# Minibinder design against a tautomerase family protein

A lone tyrosine stood out among the largely charged and polar residues of this site on a tautomerase family protein. It sat on a helix, near an arginine-rich loop.

Target sequence: MPLISISLRKGTTPEYRRLVSEALHASMVDVLKIPRDDQFHVFHEVTDDNFVMQPVVFGIPRSRRTLFIQLSFNRRGAGQKAELFRTIVDNLRQRAGVPEEDVMLVAFETARENWWAAGRVVDPATGYDERMTDVPDLPDVPADPGR

Starting minibinder, 94 residues: GKKKFEYTEFDFGAADSAAEADSIADEIVSQLKDVAGAEEIREIIRDFLNGKISVEEADEKLEEVRKENGSDIRAVALIAFDDEYVLIFIREID

Backbone model:
Amino acid sequence: MPLISISLRKGTTPEYRRLVSEALHASMVDVLKIPRDDQFHVFHEVTDDNFVMQPVVFGIPRSRRTLFIQLSFNRRGAGQKAELFRTIVDNLRQRAGVPEEDVMLVAFETARENWWAAGRVVDPATGYDERMTDVPDLPDVPADPGR
Amino acid sequence: GKKKFEYTEFDFGAADSAAEADSIADEIVSQLKDVAGAEEIREIIRDFLNGKISVEEADEKLEEVRKENGSDIRAVALIAFDDEYVLIFIREID
Repeated sequence: MPLISISLRKGTTPEYRRLVSEALHASMVDVLKIPRDDQFHVFHEVTDDNFVMQPVVFGIPRSRRTLFIQLSFNRRGAGQKAELFRTIVDNLRQRAGVPEEDVMLVAFETARENWWAAGRVVDPATGYDERMTDVPDLPDVPADPGR
Repeated sequence: GKKKFEYTEFDFGAADSAAEADSIADEIVSQLKDVAGAEEIREIIRDFLNGKISVEEADEKLEEVRKENGSDIRAVALIAFDDEYVLIFIREID
């Protein structure tokens, strides 16, 4: 049950935002093996005065096309997350023309029971809901010490 | 999934005259010389720069060109940050 929030400068078009959303979702499906219909994306179009993003990060300049992307998903292994980030950046470049230096990603991992949708808490044993018709096999994930 | 893509972007600004709009559109099309639909793209950019269509209308028309030429055009999109514009063009290569 991933949620993606995309903050970007106001001035993009619906077609551009669709390209960004599709690139992100393809990456989530390919790496995290989520169901194809598990797409929950919110775009935050932000005016210049409300989008304070440093033009240089680690000595690398960024443009007005900076995307700040916040990913919420159930806990995954560090190697899978590294693969996810690389895949997202590559897909954004290839499918939406977003330069690598304009992508900023943050992952917020959740316990499985921290999701409420369609009248229920998500099943903590599976990370999905029994009413789903297209549930992939569960990947191995590291145990959360606080679970 | 080992498809390769070539992306091109065109950074341009507002036109102060119809002649400047023509010049900008011609420059963009000159870099798309072997693309089916390049003439339609030229006309859309000209109309946008001349104020005949909005950025949203231009984006919509560019998507129509992409659909008609999907074997050549993977994606096309327009971004407008004030008077700074970017046309993103992506084609699939072998």

All structures and binding outcomes here came from computer prediction, and none was tested experimentally.

That tyrosine was target Y16. The binder's second strand ran along target G11 to T13, its third helix met E15 and R18, and its acidic side chains paired with R64 and R65. Mutations always refer to the binder, and each candidate was built on and compared with the incumbent, the best design so far.

## 1. I79V/I88Y

Binder I79, on the second strand, packed against target T12, Y16 and R65, while I88, on the third, also touched Y16. The pair was expected to hurt, and no reliable bound pose emerged. Shrinking one side chain and enlarging the other may have spoiled the fit around Y16.

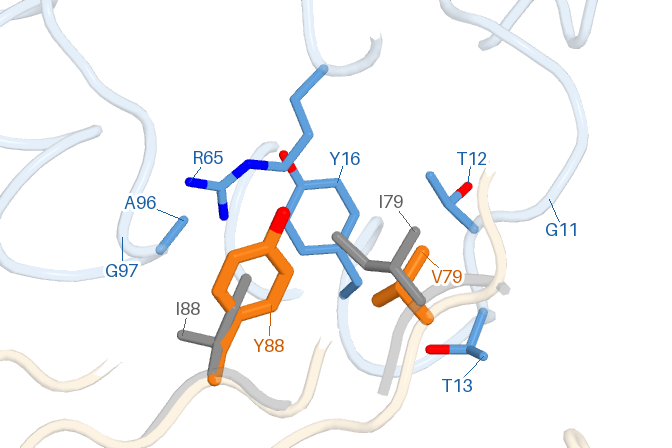
I79V/I88Y overlaid on the earlier pose near target T12, Y16 and R65, with old side chains gray, new ones orange and target residues blue. Only one of the repeated predictions is pictured each time, with dashes for its possible hydrogen bonds; the text counts only contacts that most of the models share.

## 2. A80V/E84K

Binder A80 made a backbone-to-backbone hydrogen bond with target G11, and E84, on the third strand, formed a salt bridge with target R64. The result was a predicted loss, with the binder's placement uncertain. Lysine would face a like charge in R64, although valine could also have contributed.

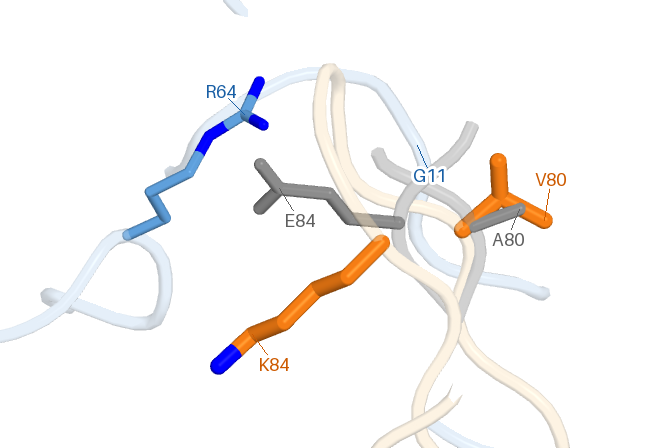
A80V/E84K overlaid on the earlier pose, with target G11 and R64.

## 3. A75R/I88P

Two binder strand residues changed: A75, which lay against target L19, and I88, against Y16. The modelled interface deteriorated, leaving no trustworthy pose. Proline lacks the backbone NH used in strand pairing, and arginine may have been too large beside L19.

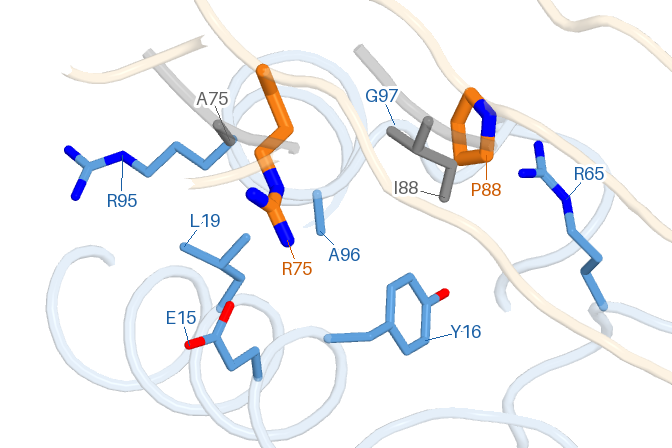
A75R/I88P near target Y16 and L19.

## 4. E63K/D82E/I90R

Binder E63, on the third helix, touched target E15 and paired with R18. Loop residue D82 paired with target R64 near D48, and third-strand I90 rested on target R95 and A96. This candidate was a predicted loss and could not be placed with confidence. Losing the R18 salt bridge was one possible cause among the three changes.

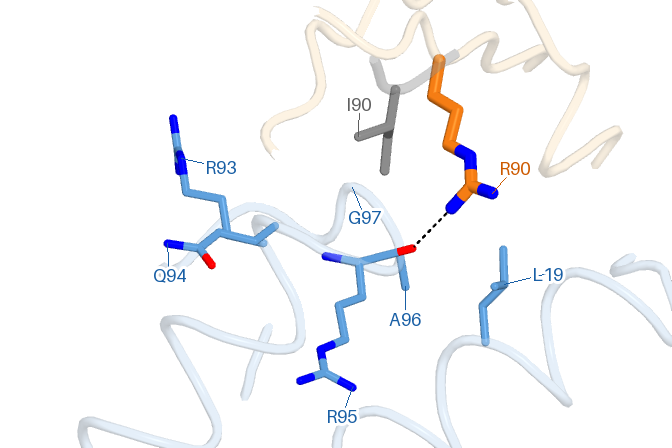
I90R near target L19, R95 and A96.

## 5. E63K/A77W/D82K

Binder E63 and D82 held salt bridges to target R18 and R64, and A77, on the second strand, touched Y16. The combination was expected to hurt, and its pose was unresolved. Both lysines would replace attraction to an arginine with repulsion, while tryptophan might crowd Y16.

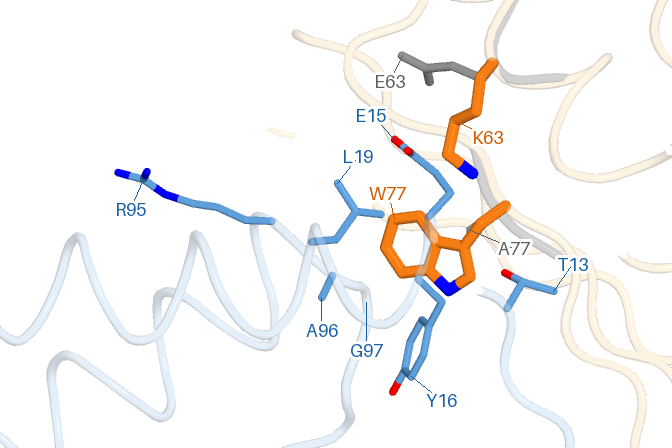
A77W and E63K overlaid on the earlier pose near target E15, Y16 and L19.

## 6. E9D/E84I/I90M

Binder E9, on the first strand, paired with target R65, E84 paired with R64, and I90 touched R95 and A96. The modelled interface deteriorated and no clear pose remained. Isoleucine could not keep the R64 salt bridge, a plausible but unisolated cause.

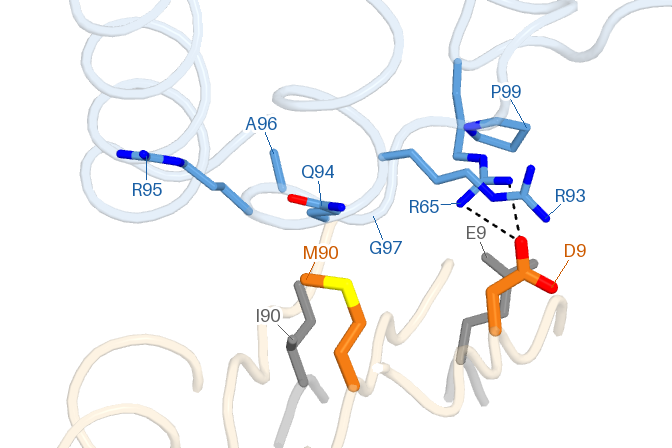
I90M and E9D near target R65, R95 and A96.

## 7. E63K/A80L

Binder E63 lay by target E15 and R18, and A80 bonded to G11 through its backbone. A predicted loss followed, without a dependable pose. Every candidate carrying E63K had lost, suggesting that attraction to E15 did not repay the R18 bridge, though the mutation was never tried alone.

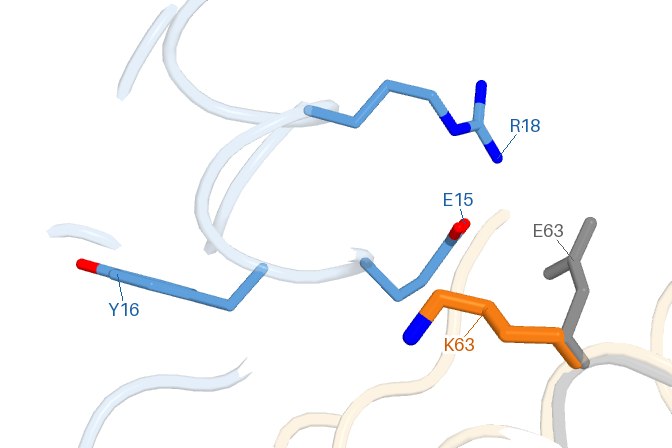
E63K overlaid on the earlier pose, with target E15, Y16 and R18.

## 8. A77Y/A80I

Both binder alanines sat on the second strand, A77 against target Y16 and A80 beside G11. Replacing them was expected to hurt, and the docking became uncertain. The extra bulk may have kept the strand from approaching the target closely.

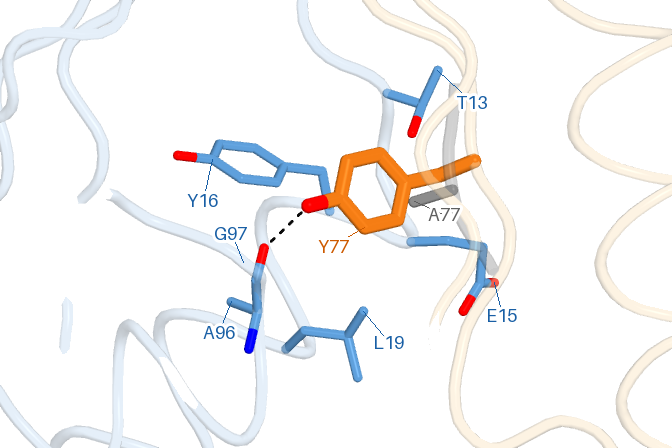
A77Y near target T13, E15 and Y16.

## 9. R74I/A77L/I90V

Binder R74, on the second strand, lay near the like charge of target R95. A77 touched Y16, and I90 touched R95 and A96. The outcome was a predicted loss with no credible pose. Tryptophan, tyrosine and leucine at 77 had all appeared in losing combinations, hinting at limited room.

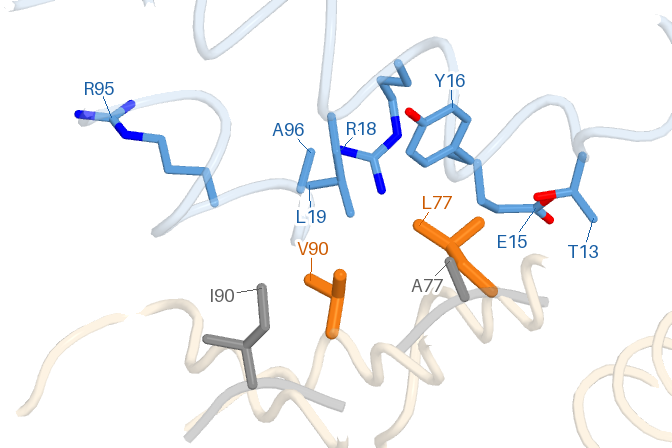
A77L and I90V near target Y16, L19 and R95.

## 10. I88R

Binder I88 packed against the ring of target Y16. With this mutation alone, the modelled interface deteriorated and the pose became unreliable. The position probably needed a compact hydrophobic side chain, consistent with the losses involving tyrosine and proline.

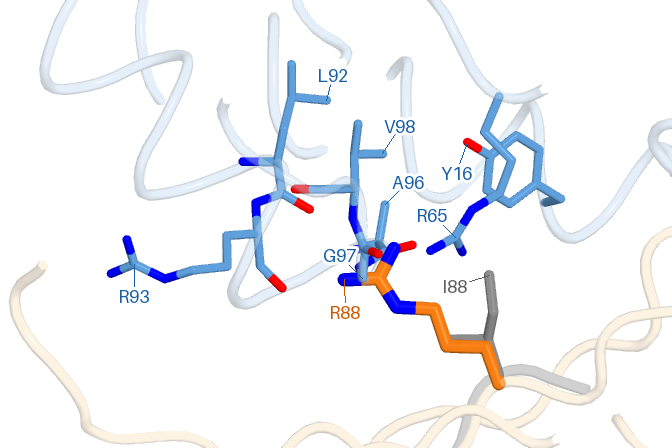
I88R overlaid on the earlier pose near target Y16, R65 and A96.

## 11. E9D/A80N

Binder E9 formed a salt bridge with target R65, and A80 hydrogen-bonded to G11. Predicted binding was essentially unchanged, so the starting design remained the incumbent. Both interactions survived, presumably because aspartate kept the charge and the G11 bond needed only backbone atoms. Binder I90 lost its contact with R95.

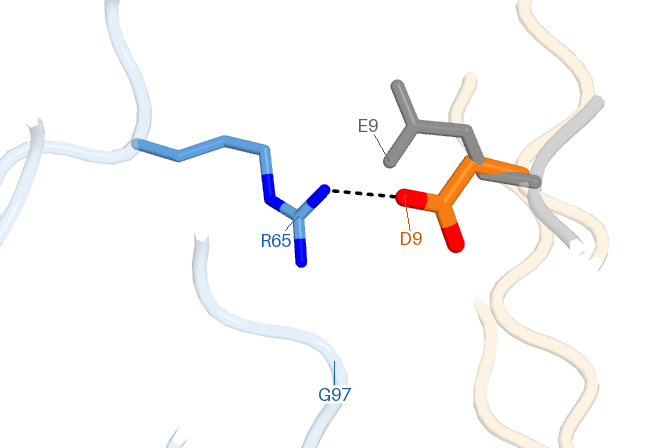
E9D with target R65 and G97.

## 12. R74S/I90R

Binder R74 sat near positively charged target R95, while I90 packed on R95 and A96. The pair brought a large predicted gain and became the incumbent.

R90 formed a salt bridge with target E22, packed on R95 and hydrogen-bonded to its backbone. S74 made a backbone hydrogen bond with target R18. Elsewhere, binder Y7 gained packing and a hydrogen bond with A96, and binder R66 paired with E15. Removing one arginine probably eased repulsion, while the new one reached an acidic partner. I90R had lost in candidate 4, so its effect apparently depended on the accompanying mutations.

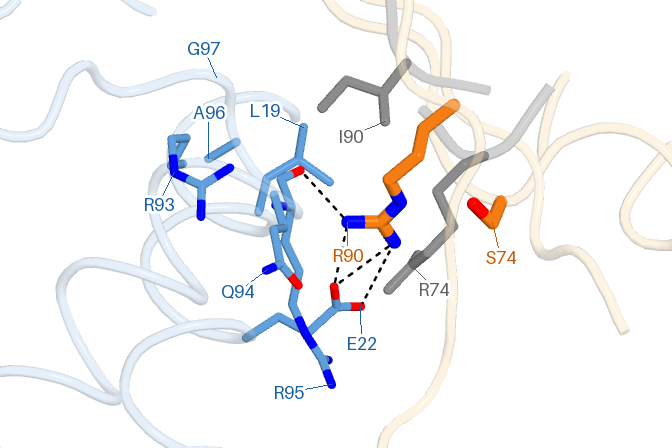
I90R and R74S near target L19, E22 and R95.

## 13. Y7I

Binder Y7, on the first strand, packed against target R95, A96 and G97 and hydrogen-bonded to the backbone of the latter two. The modelled interface improved, and Y7I was carried forward. I7 touched only G97, and binder R66 lost its bridge to E15, so the contacts did not explain the gain.

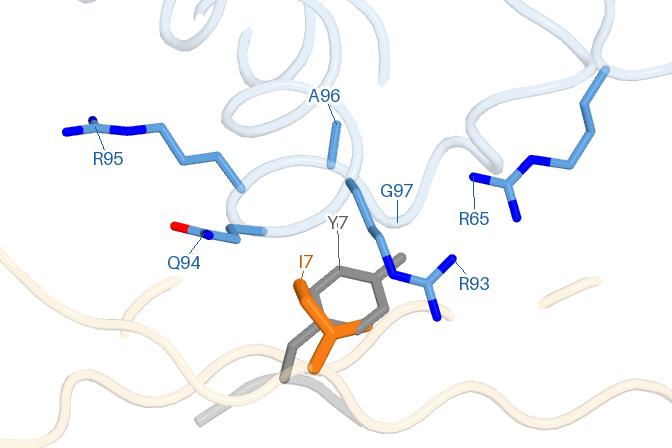
Y7I near target R95, A96 and G97.

## 14. A75G/D82E/F89L

Binder A75 touched target L19, D82 paired with R64 near D48, and third-strand F89 had no consistent target contact. Together the mutations were expected to help, and all three joined the incumbent.

G75 only grazed target E15, R18 and L19. E82 lost the R64 bridge and stayed near D48, while L89 made no lasting contact. However, binder R66 regained its E15 bridge and packed on R18, and the S74 backbone bond to R18 reappeared. Glycine may have let the binder settle closer to this target helix, though no mutation could be credited separately.

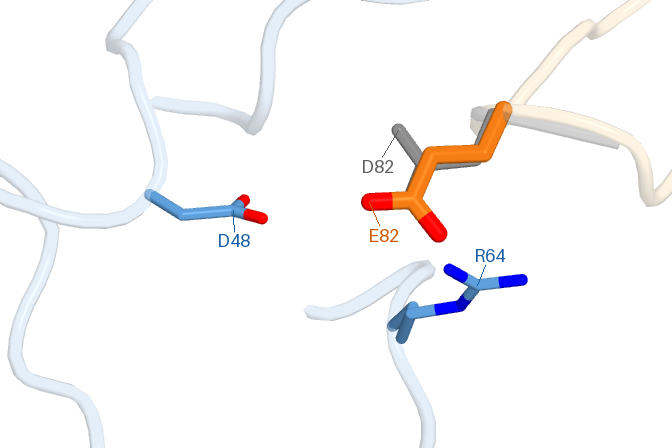
D82E with target D48 and R64.

## 15. R46L/A80S

Binder R46, on the second helix, had no stable target contact, and A80 bonded to target G11. This was a predicted loss, so the incumbent stayed. S80 kept the G11 bond and L46 made no lasting contact, but binder R66 and S74 lost their interactions with E15 and R18. An indirect shift in fold or pose may have been responsible.

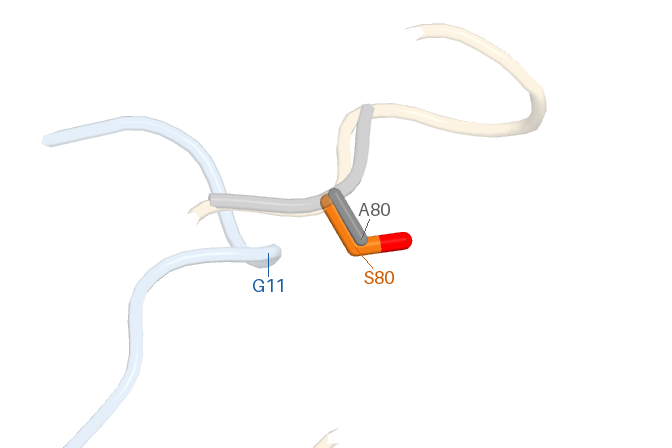
A80S beside target G11.

## 16. E9V/A80T/I88H

Binder E9 paired with target R65, A80 bonded to G11, and I88 packed on Y16. The modelled interface deteriorated sharply.

V9 merely brushed R65, which paired with binder D11 instead. T80 kept the G11 bond, and H88 touched Y16 and G97 and hydrogen-bonded to the A96 backbone. Despite other new contacts, binder D59 lost its bond to the E15 backbone, and R66 no longer packed on R18. Losing the acid at 9 and adding polarity at 88 were both plausible causes.

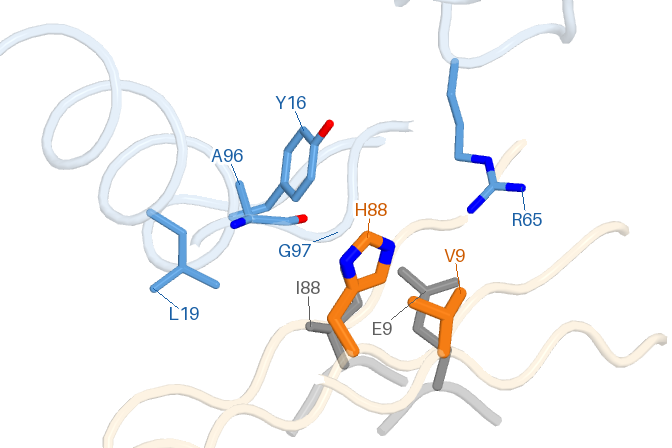
I88H and E9V near target Y16, R65 and A96.

## 17. I28A/Q31L/I79L

Binder I28 and Q31, on the first helix, had no persistent target contacts, whereas I79 packed on target Y16 and R65. The result was a large predicted loss. L79 touched T12 and Y16 but left R65, and binder R66 and S74 lost their interactions with E15 and R18. Leucine's different branching may have shifted the strand, or the helix mutations may have disturbed the fold.

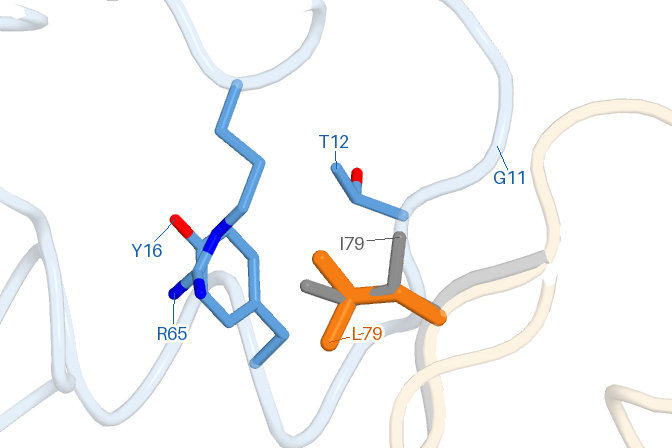
I79L near target T12, Y16 and R65.

## What the predictions favored

The best design was candidate 14, carrying Y7I/R74S/A75G/D82E/F89L/I90R. It had a confidently modelled interface and a large predicted gain over the start.

Final sequence: GKKKFEITEFDFGAADSAAEADSIADEIVSQLKDVAGAEEIREIIRDFLNGKISVEEADEKLEEVRKENGSDISGVALIAFEDEYVLILRREID

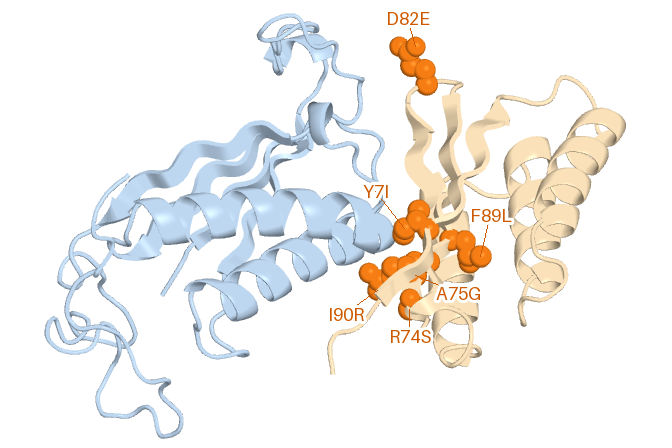
The final complex, with the target pale blue, the binder pale orange and the changed side chains as orange spheres.

The predictions favored a binder strand held against target G11 and T13 by the backbone of A80 and L78, with aromatic F81 covering the neighbouring loops. Around target Y16, they favored a small residue at binder 77 and isoleucines at 79 and 88. Isoleucine also outperformed tyrosine at binder 7.

The preferred charges were acids at binder 9 and 84 for target R65 and R64, and arginines at binder 66 and 90 for target E15 and E22. Small residues at binder 74 and 75 accompanied the gains, and D59 supplied hydrogen bonds to target T13 and E15.

The predictions argued against arginine at binder 88 and, on evidence from combined mutations only, against bulk at 77, large or branched hydrophobic residues at 80, and lysine at 63, 82 or 84.